Scientist: The target is a DUF3791 domain-containing protein: MSERQISIADMQCWIFRMAQTKWKMSPKECAELFKKYDILGFIDECYELLHVSSYACALEDVEEILKANGVNVCKS

The starting antibody Fv is: VH: EVQLQQSGPELVKPGASVKISCKTSGYNYNNRFMYWVKQSLGKSLEWIGGNLLYRDEATYKQFFKGKATLTVDKSSSTAYMELRSLTSEDSAVYYCARRSKGTSRSFAFWGQGTSVTVSS VL: DIVMTQSQKFMSTSVGDRVSVTCKSSQNVDDVLAWYQQKPGQSPKALIYSASNRFSGVPDHFTGSGSGTDFTLTISNVQSADLAEYFCQQSYSFPYTFGGGTKLEIK

A model of the two together, with the target as the first chain:
């Protein structure tokens, strides 16, 4: 893989790990959620816009996507 | 399933502006880009840019900065492209397009095209 | 910008033949290369994604190959319905870019 494709894959992996930690989800639960709402596809397509800010900001974008679909992963 | 419906043909005078709409039906998560492509008569396809629907944030090929403005109405799932200061070189068919879900990275969905004719 | 070059603008063939449409990128695009078919008066239709994968509903006689900078769309057993223009496209990085197109004519 080129350096660019590695960078995209790295961001996808980091966002997934950060989500698991923040949402306190098992890898299986998180993977099913990412698949259902196409989160890896979102990160792939939008990489140019997402990687210029913090990965925490990108995770907030993921949370907004889930919220728009009626899924609240943030515990109060 | 996903369908893109564009506004009808435009016949306009030089110096005017035109605003083309593209409405998505079917699957519509506002977390992906709407792309815009130009095809002049007898020529190849040119990528104009894309607008990230949920943030209304656009990116443009350098040549089209200042010529095209991409916007979105999230509530109606309608994307818009405005072309300003029209010249005969802007006469073309304009397409909206979207990538497929996942990471296939290709334009799976295309609008029917909007013909813009700039004539004096 | 990544320049996509289709060196043959026109190709003439007969029903039943095998033809190859080539596409070369000015830099590495991995396998992030799509092929589109455009028939007269119609929008482009996606045929191939990721250099070699057919979209659902695309006939088996369309085959994509290549990676890096050199890509080929092979049309085996050409049908009259394959009369069209074929474009390659990279979506490796913005700005996305298209090849100049190759018009396939049936003699």

Where do they meet?

Colleague: On a largely helical surface. The heavy loops cover the target's acidic Asp38, Asp44, Glu45 and Asp61 and its nonpolar Phe42, Cys46, Leu49 and Ile65, while the light chain reaches Ser2, Arg4, Gln5 and Glu48. All structures and outcomes here are computed predictions, untested by experiment. Numbering is sequential along each chain, and residues not marked heavy or light are the target's.

Scientist: What happens with tyrosine in place of both heavy Gly102 and light Phe94?

Colleague: Predicted binding is reduced, so the starting design remains the current lead. Heavy Gly102 makes a backbone hydrogen bond to Asp38, whereas tyrosine only grazes that residue, perhaps because this spot favors glycine's flexibility. Light Tyr94 still rests against Glu48, but light Tyr92 stops packing against Arg4.

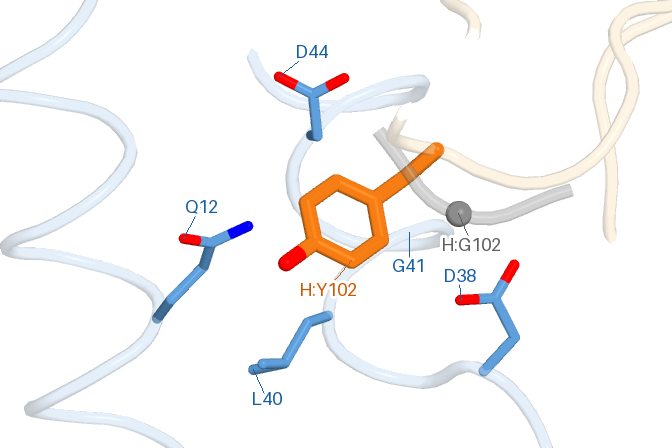
Tyrosine (orange) in place of heavy Gly102 (gray), with target residues including Asp38 and Asp44 in blue. In every panel, a dashed line is a polar contact in that particular model; the text goes by what most predictions agree on, which may be fewer bonds.

Scientist: And glycine in place of heavy Leu52, with phenylalanine in place of light Tyr92?

Colleague: The modelled interface deteriorates. Leucine covers Cys46 and Leu49, a nonpolar patch that glycine has no side chain to fill. Phenylalanine lacks tyrosine's hydroxyl, and the hydrogen bond to Ser2 disappears. Either change could be responsible.

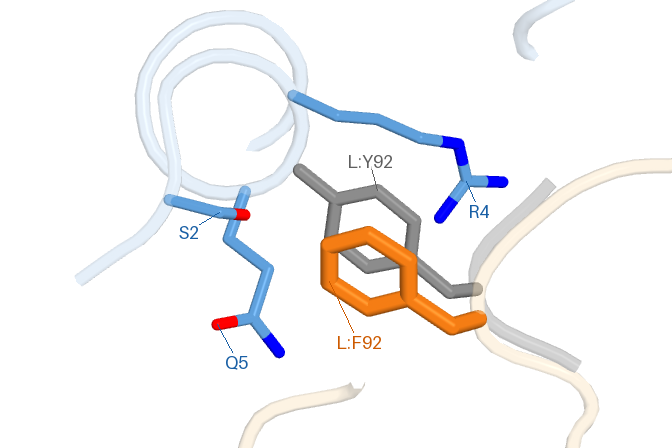
Phenylalanine in place of light Tyr92, beside Ser2, Arg4 and Gln5.

Scientist: What about serine in place of heavy Gly102 and glycine in place of heavy Arg105?

Colleague: Predicted affinity is lower. Both CDR-H3 positions lose touch with the target, giving up the backbone bond to Asp38 and arginine's salt bridge to Asp44 and hydrogen bond to Gln5.

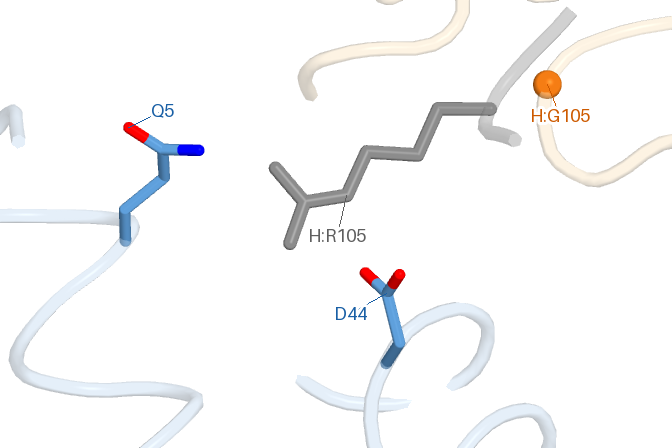
Glycine in place of heavy Arg105, near Gln5 and Asp44.

Scientist: Take leucine in place of heavy Tyr29 and arginine in place of heavy Asn31.

Colleague: Predicted binding is essentially unchanged. Neither residue at heavy 29 holds a steady contact, and arginine lies against Phe42 and Ile65 just as asparagine does, its charge finding no partner.

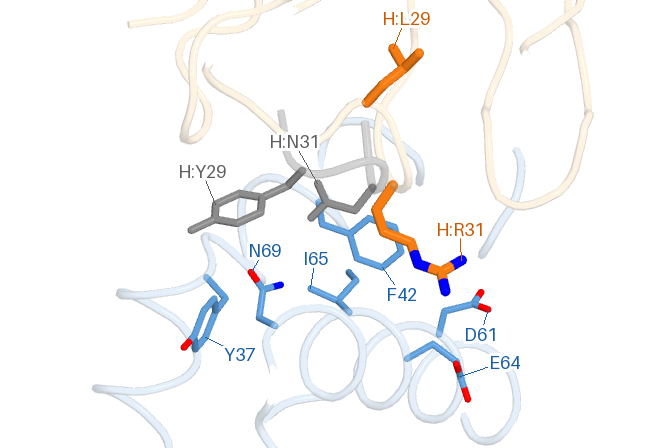
Leucine and arginine in place of heavy Tyr29 and Asn31, near Tyr37, Phe42 and Ile65.

Scientist: How about proline in place of heavy Arg99, with tyrosine in place of light Phe94?

Colleague: That is predicted to be severely damaging. Arginine's salt bridge to Asp44 goes, and proline hardly reaches Glu45. The antibody shifts, bringing heavy Arg105 near the similarly charged Arg4. Proline's rigid backbone may distort CDR-H3, though light Tyr94, still against Glu48, could contribute.

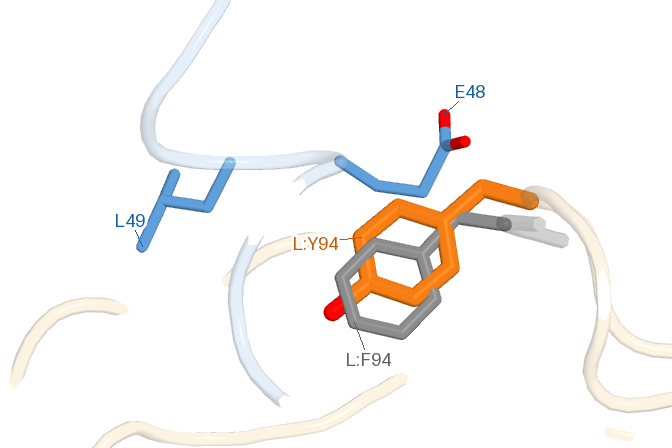
Tyrosine in place of light Phe94, near Glu48 and Leu49, with the old binder laid onto the new pose.

Scientist: Phenylalanine in place of heavy Tyr29, and aspartate in place of light Asn28?

Colleague: The modelled interface holds about level. Heavy 29 again makes no lasting contact, and light 28 gives up only a glancing touch on Ser2.

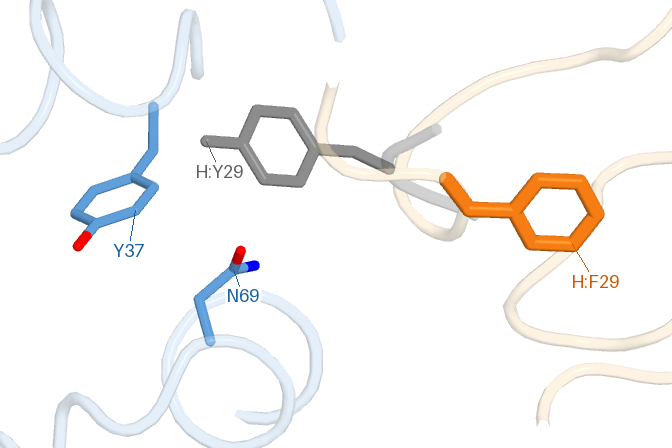
Phenylalanine in place of heavy Tyr29, near Tyr37 and Asn69.

Scientist: Suppose we have asparagine in place of heavy Tyr29 and lysine in place of light Ser93.

Colleague: Both together are predicted to be tolerated, without gain. Heavy 29 stays disengaged. The longer lysine leans on Arg4 but forms no salt bridge with Glu48, and heavy Leu52 slips off Cys46.

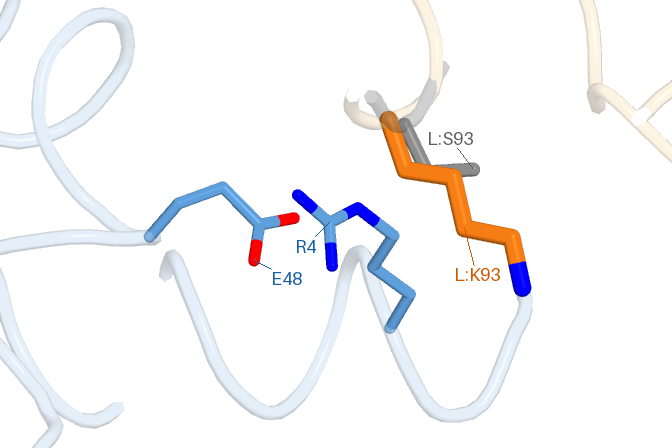
Lysine in place of light Ser93, near Arg4 and Glu48.

Scientist: What of methionine in place of heavy Phe33 and threonine in place of heavy Arg99?

Colleague: Predicted binding is improved, and this variant becomes the current lead. Flexible methionine keeps phenylalanine's contacts with Glu45, Cys46 and Leu49 and adds a backbone hydrogen bond to Glu45. Threonine trades the Asp44 salt bridge for a hydrogen bond to Glu45, so that bridge appears dispensable. The pose shifts, and the bonds from heavy Gly102 to Asp38 and light Tyr92 to Ser2 lapse. A closer fit around Glu45 may outweigh this, but neither change can be credited alone.

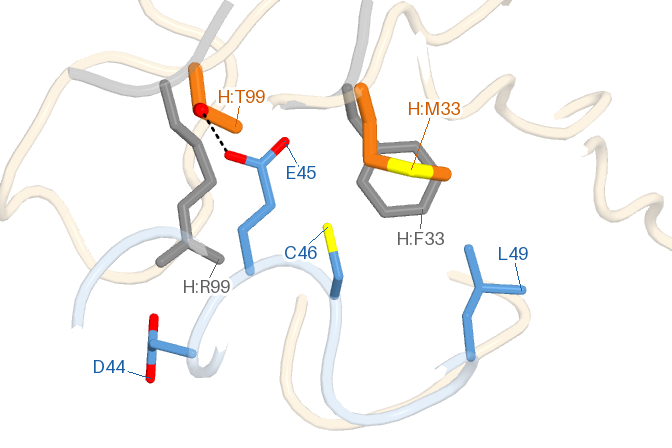
Methionine and threonine in place of heavy Phe33 and Arg99, around Asp44, Glu45, Cys46 and Leu49.

Scientist: From there, glycine in place of light Asp30 and isoleucine in place of light Tyr96?

Colleague: Predicted affinity barely moves. Aspartate's hydrogen bond to Ser2 and tyrosine's faint contact with Glu45 vanish, as does the salt bridge from heavy Arg105 to Asp44. A new one from heavy Lys74 to Glu64 may compensate.

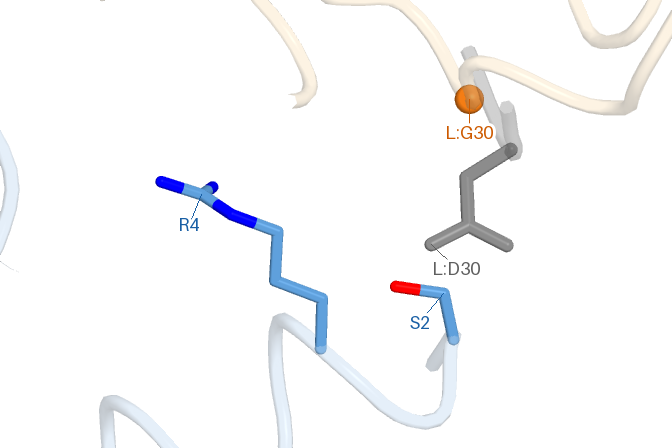
Glycine in place of light Asp30, near Ser2 and Arg4.

Scientist: And methionine in place of heavy Thr59, with phenylalanine in place of light Asp30?

Colleague: This pair is predicted to be damaging. Methionine keeps threonine's contact with Leu49 and adds Glu48, while light Phe94 loses Leu49. Light Phe30 touches Ser2 without hydrogen bonding. Glycine also lacks that bond and appears tolerated, so added bulk at either position is a likelier cause.

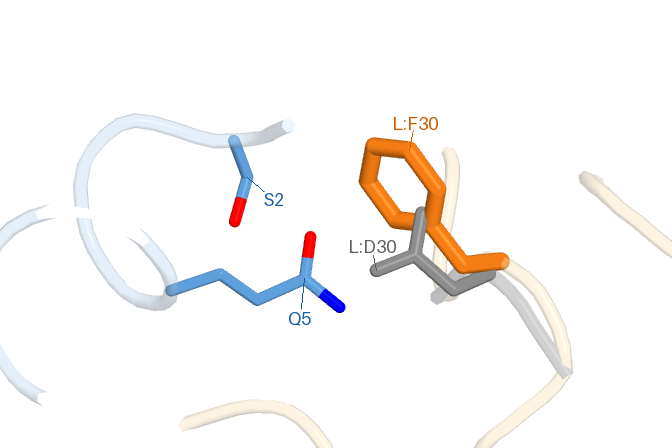
Phenylalanine in place of light Asp30, near Ser2 and Gln5, with the old binder laid onto the new pose.

Scientist: What about glutamate in place of light Tyr92 and asparagine in place of light Phe94?

Colleague: Predicted binding stays much the same. Glutamate stops packing on Arg4 but keeps the backbone bond to it and hydrogen bonds to Ser2. Asparagine retains Glu48 while losing Leu49. This polar edge seems not to require aromatic rings.

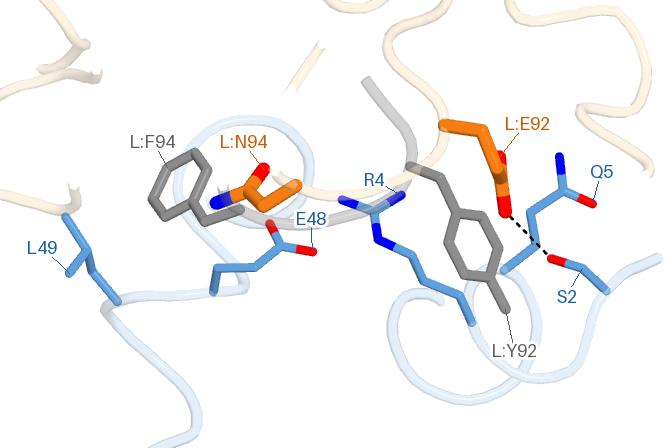
Glutamate and asparagine in place of light Tyr92 and Phe94, near Ser2, Arg4, Glu48 and Leu49.

Scientist: Aspartate in place of heavy Tyr54, and asparagine in place of heavy Arg55?

Colleague: The modelled interface is about as good as before. Tyrosine's contacts with Phe42, Asp61 and Ile65 go, and arginine's salt bridge to Asp61 becomes a hydrogen bond. Heavy Lys101 gains a salt bridge to Asp38, but the contacts don't fully explain the tolerance.

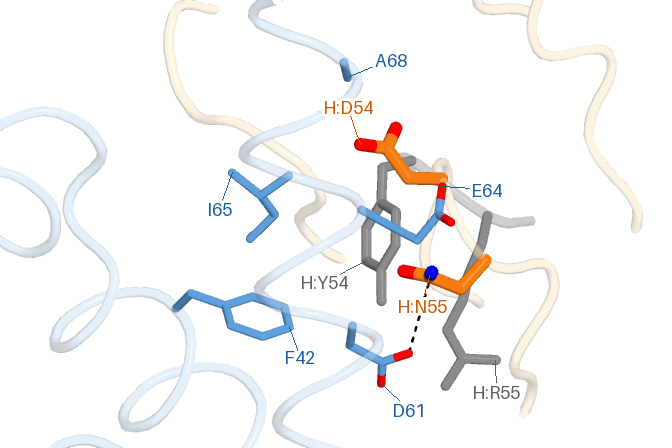
Aspartate and asparagine in place of heavy Tyr54 and Arg55, near Phe42, Asp61 and Ile65.

Scientist: Consider histidine in place of heavy Arg32 and isoleucine in place of heavy Met33.

Colleague: Predicted affinity drops. Arginine forms salt bridges with Asp38 and Glu45, while the shorter, mostly neutral histidine reaches only Glu45, with a hydrogen bond. Isoleucine keeps Cys46 and Leu49 but no longer packs against Glu45. The lost charge is a plausible cause.

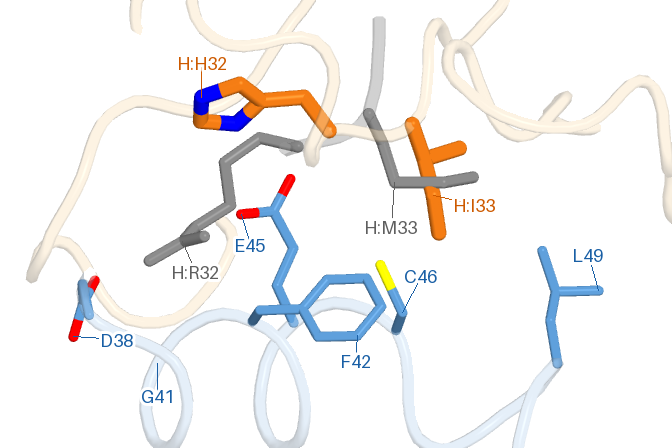
Histidine and isoleucine in place of heavy Arg32 and Met33, near Asp38, Glu45, Cys46 and Leu49.

Scientist: And lysine in place of heavy Arg32, with phenylalanine in place of heavy Lys101?

Colleague: The modelled interface improves, making this the current lead. Lysine preserves the salt bridges to Asp38 and Glu45, though with less packing. Heavy Lys101 touches only Asp38, whereas phenylalanine spreads across Lys36, Tyr37 and Asp38. Keeping the charge while covering more surface may explain the pair's gain.

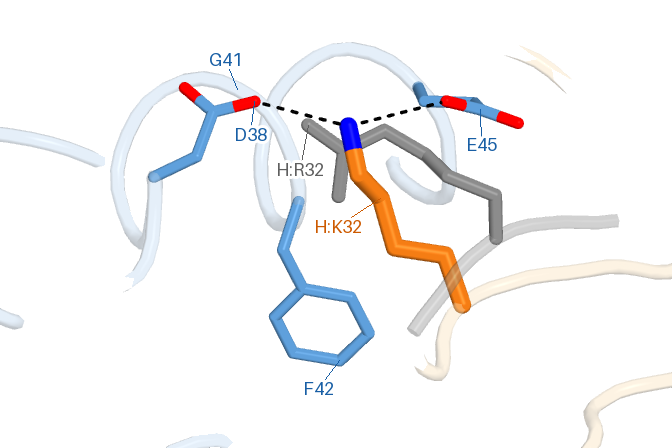
Lysine in place of heavy Arg32, near Asp38, Phe42 and Glu45.

Scientist: What happens with lysine in place of heavy Tyr35 and serine in place of light Phe94?

Colleague: Predicted binding is reduced. Lysine replaces tyrosine's hydrogen bond to Glu45 with a salt bridge, and serine scarcely reaches Glu48, which phenylalanine rests against. Burying another charge may cost more than it returns, or the lost packing may be responsible.

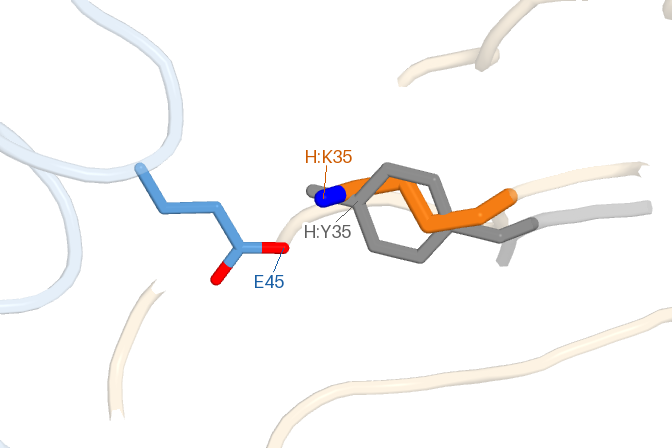
Lysine in place of heavy Tyr35, beside Glu45.

Scientist: And isoleucine in place of heavy Tyr54?

Colleague: This change is predicted to be advantageous on its own, and is carried forward. Isoleucine keeps tyrosine's packing against Phe42, Asp61, Glu64 and Ile65 without the hydrogen bond to Asp61. Heavy Arg55 gains hydrogen bonds to Ser53 and the Leu49 backbone. A compact nonpolar side chain may let CDR-H2 settle better, though the aspartate variant suggests this packing isn't essential.

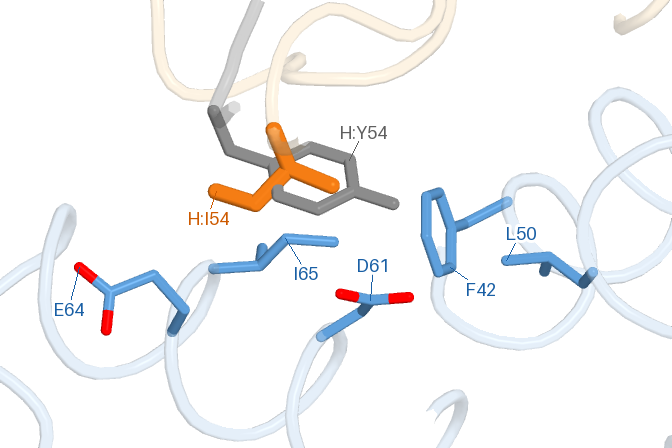
Isoleucine in place of heavy Tyr54, among Phe42, Asp61, Glu64 and Ile65.

Scientist: Which design is best overall?

Colleague: That last variant, carrying heavy Lys32, Met33, Ile54, Thr99 and Phe101. Its modelled interface is confident, and predicted binding is greatly improved over the start: VH: EVQLQQSGPELVKPGASVKISCKTSGYNYNNKMMYWVKQSLGKSLEWIGGNLLIRDEATYKQFFKGKATLTVDKSSSTAYMELRSLTSEDSAVYYCARTSFGTSRSFAFWGQGTSVTVSS VL: DIVMTQSQKFMSTSVGDRVSVTCKSSQNVDDVLAWYQQKPGQSPKALIYSASNRFSGVPDHFTGSGSGTDFTLTISNVQSADLAEYFCQQSYSFPYTFGGGTKLEIK

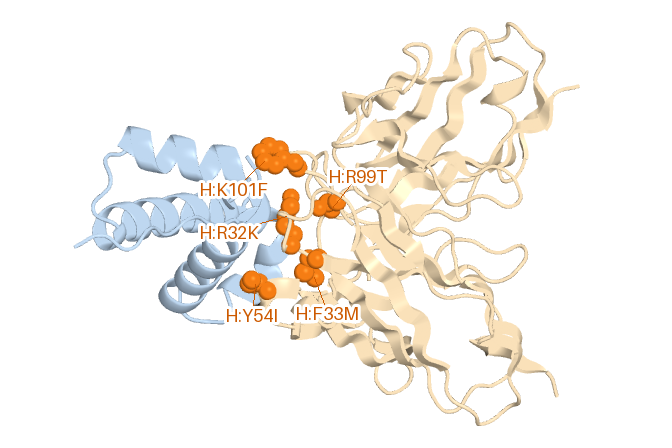
The final complex, target pale blue and binder pale orange, with side chains differing from the start as orange spheres.

Scientist: So what does this target want from a binder?

Colleague: The predictions favor a heavy chain gathered around Glu45, with hydrogen bonds from heavy Tyr35 and Thr99 and a positive charge at heavy 32 that also reaches Asp38. They favor nonpolar side chains at heavy 33, 52 and 54 over Cys46, Leu49, Phe42 and Ile65, a ring at heavy 101 against Tyr37, glycine at heavy 102 and arginine at heavy 105 facing Asp44. Heavy 29 and the light-chain edge are more permissive.

They disfavor variants with proline at heavy 99, lysine at heavy 35, histidine at heavy 32, glycine at heavy 52 or 105, or extra bulk at heavy 102 or light 30. Each of those comes paired with another change, so its individual cost remains uncertain.